# Mutating an antibody Fv against ABR

The target is bovine active breakpoint cluster region-related protein (ABR).

Target sequence: VKISVVTKRERSKVPYIVRQCVEEVEKRGIEEVGIYRISGVATDIQALKAVFDANNKDILLMLSDMDINAIAGTLKLYFRELPEPLLTDRLYPAFMEGIALSDPAAKENCMMHLLRSLPDPNLITFLFLLEHLKRVAEKEPVNKMSLHNLATVFGPTLLRPSEVESKAHLTSAADIWSHDVMAQVQVLLYYLQHPPISF

Starting Fv, numbered sequentially along each chain: VH: EVQLVQSGGGLVKPGGSLRLSCAASGFTFSDYYMNWVRQAPGKGLEWVSYISYSGDYTYYADSVKGRFTISRDNAKNSLYLQMNSLRAEDTAVYYCARELYGVDYYDAFDIWGQGTMVTVSS VL: DIQMTQSPSSVSASIGDRVTITCRASQSISSYLNWYQQKPGKAPKLLIYAASSLQSGVPSRFSGSGSGTYFTLTISSLQAEDFAVYFCQQYYSTPYTFGGGTKVDIK

All structures here, and all gains, losses and neutral effects, are computed rather than measured.

1. What does VH Y57M/Y101M do to complex formation? Prediction: it is disfavoured, so the starting design remains the reference. VH Y57 rests against target D120 and P121, while VH Y101 contacts target I197 and F199 and hydrogen-bonds to the I197 backbone. Methionine offers neither ring nor hydroxyl, which may matter, but the mutant cannot be placed reliably enough to tell.

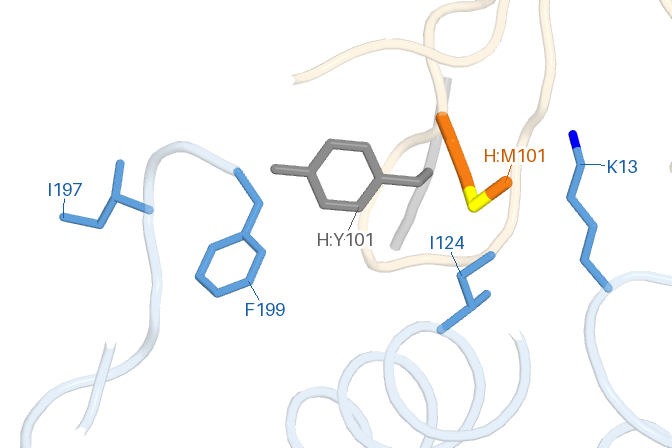
VH Y101M, with the old side chain in gray, the new one in orange, and target K13, I124, I197 and F199 in blue. Only one of the repeated predictions is pictured each time, with dashes for its possible hydrogen bonds; the description keeps to bonds found in a majority of the models.

2. Is VH Y101S/G102L/V103S/D104G a gain-of-binding variant? Prediction: yes, by a wide margin, and it becomes the reference. In this CDR-H3 stretch, position 101 releases target I197 and F199, 103 leaves target E131 and R135, and 104 gives up its salt bridge to R135. Instead, VH L102 and S103 settle against target L127, and VH G104 grazes target I124 and F128. The loop may fit this hydrophobic helix face better, though no single mutation can take the credit.

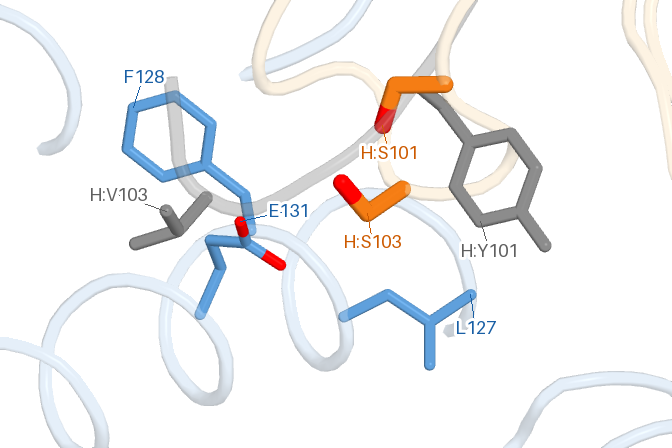
VH V103S and Y101S near target L127, F128 and E131, with the old binder overlaid on the new pose.

3. How does VH Y50W change affinity? Prediction: it probably lowers it sharply. Either ring lies against target K13, but with tryptophan, VH Y53 loses its backbone hydrogen bond to target D120 and its contact with target I124. The bulkier ring may nudge CDR-H2 out of position.

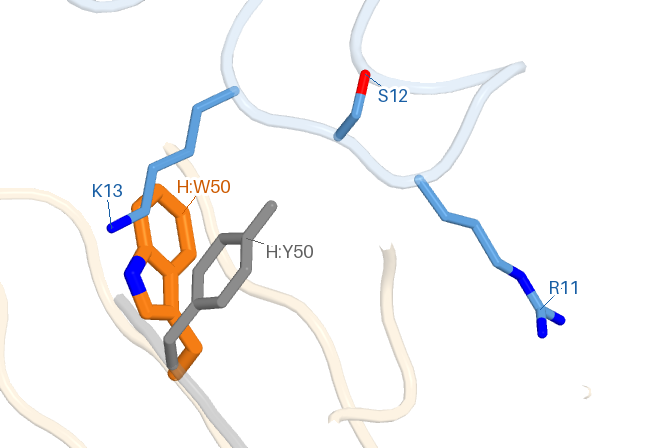
VH Y50W beside target R11, S12 and K13.

4. Which binds more tightly, VH Y59D/S101V/L102R or the reference? Prediction: they look equivalent, and the reference stays. VH D59 replaces tyrosine's packing against target K8 and R11 with a salt bridge to R11. VH V101 brushes target F199, position 102 moves from target L127 to I197, and VH D31 loses its hydrogen bond to target S198. Gains and losses may cancel.

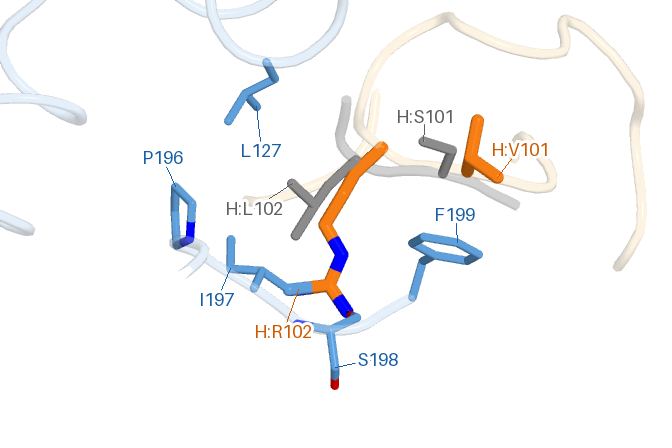
VH L102R and S101V with target L127 and P196 to F199.

5. What effect does VH S54R/Y59D have on binding? Prediction: none, so neither mutation is kept. VH D59 again pairs with target R11. VH R54 gives up serine's side-chain hydrogen bond to target D120 and reaches the backbone of target R116 and L118. VH D56 bonds to the D120 backbone but brings like charges together, possibly offsetting the gains.

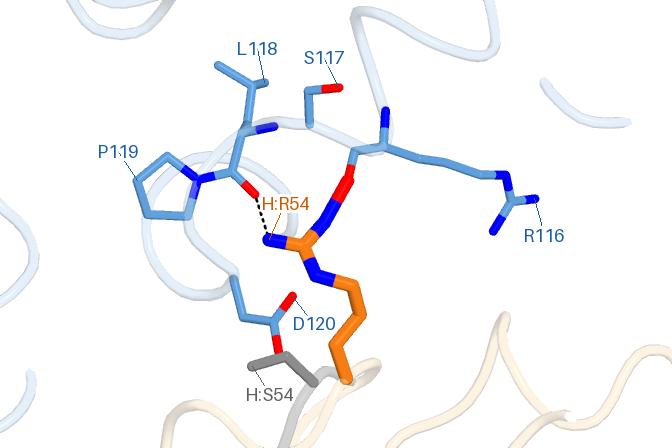
VH S54R beside target R116 to D120.

6. How does complex formation fare with VH Y59D/S101V/G104N? Prediction: it is strongly disfavoured. VH D59 pairs with target R11, VH V101 meets target F199, and VH N104 hydrogen-bonds to target R135. However, VH S103 comes off target L127, and VH Y50 off target K13. Design 4 tolerates the first two mutations, suggesting that the loop needs glycine's small size or flexibility, although that design also carries L102R.

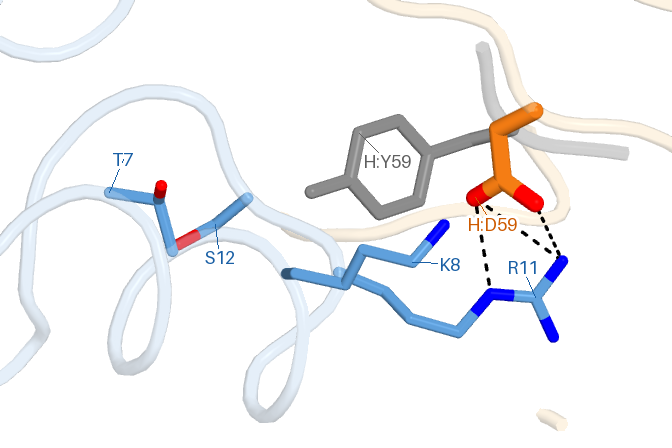
VH Y59D with target T7, K8, R11 and S12.

7. Does VH D31S/S54R/Y59D with VL T94I count as a gain of binding? Prediction: yes, a slight one, making this the new reference. VH S31 trades aspartate's bonds to target R116 and S198 for a hydrogen bond to the target F199 backbone. VH R54 and D59 form salt bridges with target D120 and R11, respectively. VL I94 loses threonine's hydrogen bond to the R11 backbone and only skims that residue. Comparison with design 5 points to D31S, T94I or both as the source of the gain.

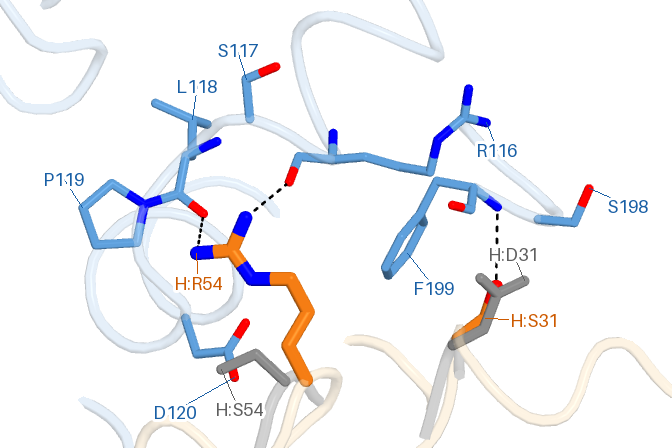
VH S54R and D31S with target R116 to D120, S198 and F199.

8. What happens to affinity with VH R54W/D59E? Prediction: it probably falls steeply. VH W54 lies against target R116 and F199 and hydrogen-bonds to target D120, but lacks arginine's salt bridge and backbone bonds. Neighbouring VH Y53 loses its hold on D120, and the longer VH E59 switches from target R11 to K8. Either disturbance could be responsible.

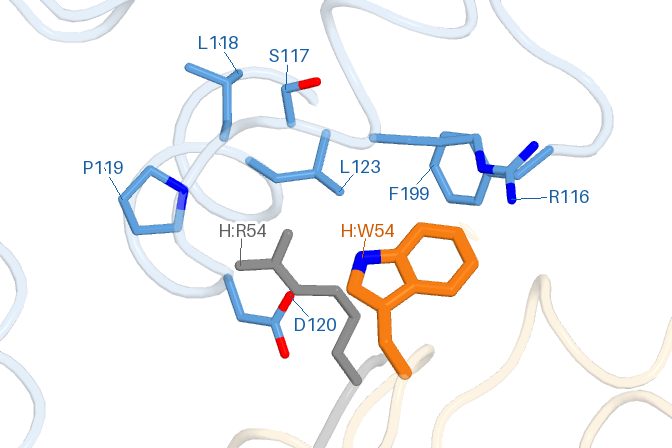
VH R54W among target R116 to D120, L123 and F199.

9. Which is the tighter binder, VH R54S or the reference? Prediction: the variant, narrowly, and it takes over as reference. The restored serine hydrogen-bonds to target D120 through both side chain and backbone, and VH Y57 regains contact with D120. VH D56 loses its bonds there but no longer crowds that negative charge. This relief may outweigh arginine's salt bridge.

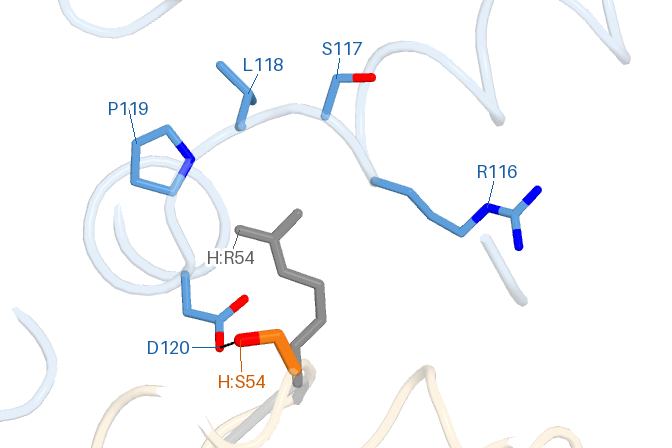
VH R54S alongside target R116 to D120.

10. What verdict describes the effect of VL Y32L on binding? Prediction: none, so tyrosine stays. Its ring leans on target R19, whereas leucine leans on target E23. R19 loses a hydrogen bond with the VL Y92 backbone and finds one with VH G104, suggesting that this patch can rearrange at little cost.

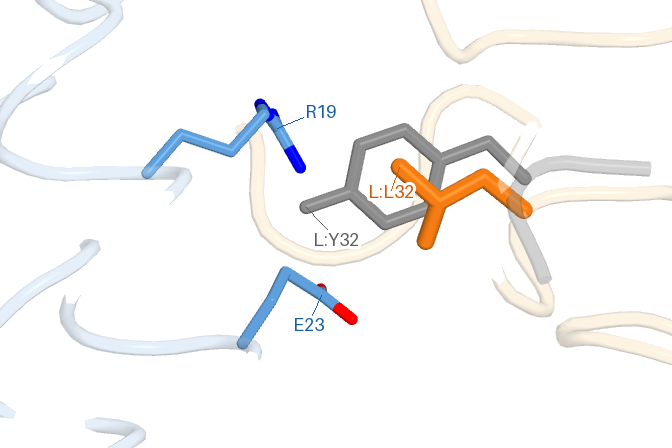
VL Y32L with target R19 and E23.

11. How does VH S101V with VL I94T affect complex formation? Prediction: it is heavily disfavoured. VH S101 lightly touches target E131, while valine finds no stable partner. VL T94 adds hydrogen bonds to target R11, where isoleucine only packs. Elsewhere, VH S103 loses its bond to target E131 and VH T28 leaves target S198. These modest shifts do not readily explain so large a drop.

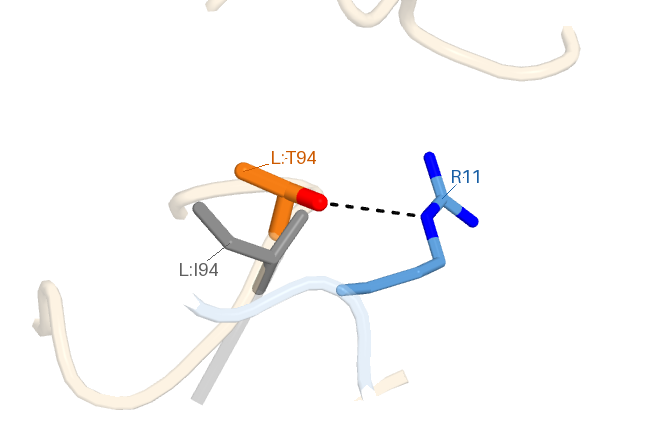
VL I94T next to target R11.

12. Is binding gained with VH S31D plus VL I94T/Y96W? Prediction: no, much is lost. VH D31 recovers the salt bridge to target R116 but forfeits the bond to the target F199 backbone. VL T94 still contacts target R11, while VL W96 loses tyrosine's hydrogen bond to target K13 and scarcely reaches it. The missing hydroxyls are plausible causes, but none is tested alone.

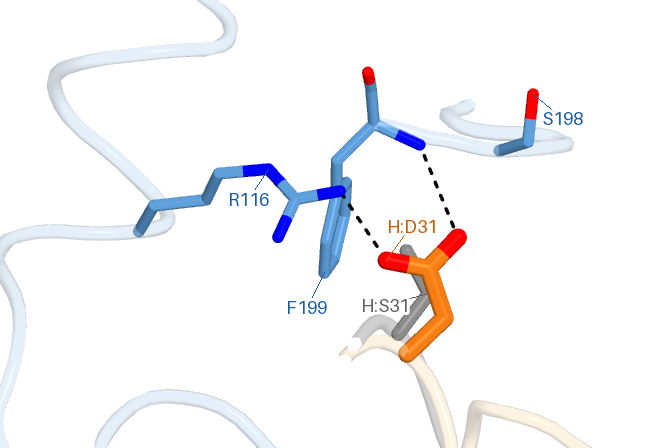
VH S31D near target R116, S198 and F199.

13. Which way does VH S31D/S101V with VL I94T move affinity? Prediction: probably far down. VH D31 again swaps target F199 for R116, and VL T94 hydrogen-bonds to target R11. VH V101 now meets target K13, which VH Y50 leaves, and the VH S54 backbone releases target D120. As in design 11, new polar contacts seem unable to repay the disruption elsewhere.

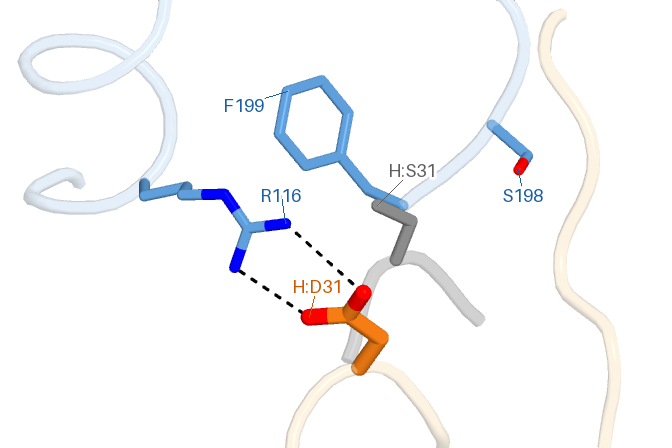
VH S31D in this design, with target R116, S198 and F199.

14. Does VH Y33D/G55K/Y105M or the reference bind more tightly? Prediction: the reference, by far. There, VH Y33 contacts target K13 and I124, and VH G55 grazes target D120. VH Y105 hydrogen-bonds to target E26 while lying against target F128, E131, H132 and R135. Removing both rings likely sacrifices much of this packing, but the mutant's modelled placement is too uncertain to show new contacts.

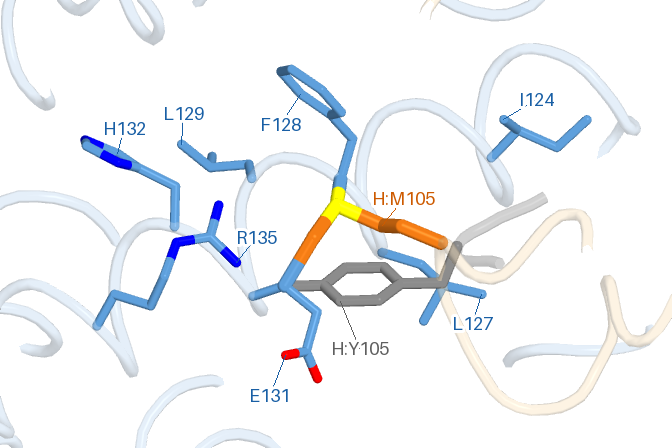
VH Y105M near target F128, E131, H132 and R135, with the old binder overlaid on the new pose.

The best overall is design 9, predicted to bind far better than the start. It carries VH D31S/Y59D/Y101S/G102L/V103S/D104G and VL T94I.

Final sequence: VH: EVQLVQSGGGLVKPGGSLRLSCAASGFTFSSYYMNWVRQAPGKGLEWVSYISYSGDYTDYADSVKGRFTISRDNAKNSLYLQMNSLRAEDTAVYYCARELSLSGYYDAFDIWGQGTMVTVSS VL: DIQMTQSPSSVSASIGDRVTITCRASQSISSYLNWYQQKPGKAPKLLIYAASSLQSGVPSRFSGSGSGTYFTLTISSLQAEDFAVYFCQQYYSIPYTFGGGTKVDIK

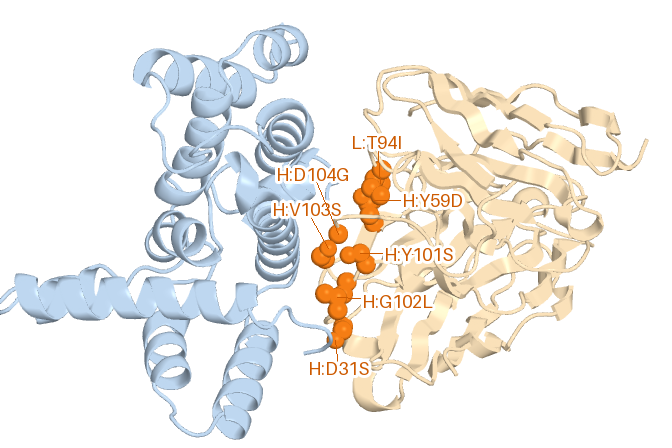
The final complex, with ABR in pale blue, the Fv in pale orange and side chains that differ from the start as orange spheres.

What does ABR want from a binder? The predictions favour a CDR-H3 with small residues at VH 101, 103 and 104 around a hydrophobic L102. In the final model, that leucine meets target I197 and F199, VH S103 contacts target L127 and E131, and aromatic VH Y105 covers the helix from target F128 to R135.

They also favour matching the target's charged residues. Target K13 is held by acidic VH E99 and D107 and by tyrosines at VH 33, VH 50 and VL 96. Target R11 pairs with VH D59 and D62, with VL I94 alongside. Target D120 suits small hydroxyl side chains at VH 52 and 54, flanked by VH Y53 and Y57.

The predictions argue against tryptophan at VH 50 and, mildly, arginine at VH 54. On weaker evidence from combined mutations, they also disfavour tryptophan at VH 54 or VL 96, asparagine at VH 104, a return to threonine at VL 94, and removing the rings at VH 33, 57 or 105. An extra salt bridge or hydrogen bond seems worth little if neighbouring contacts are lost along the way.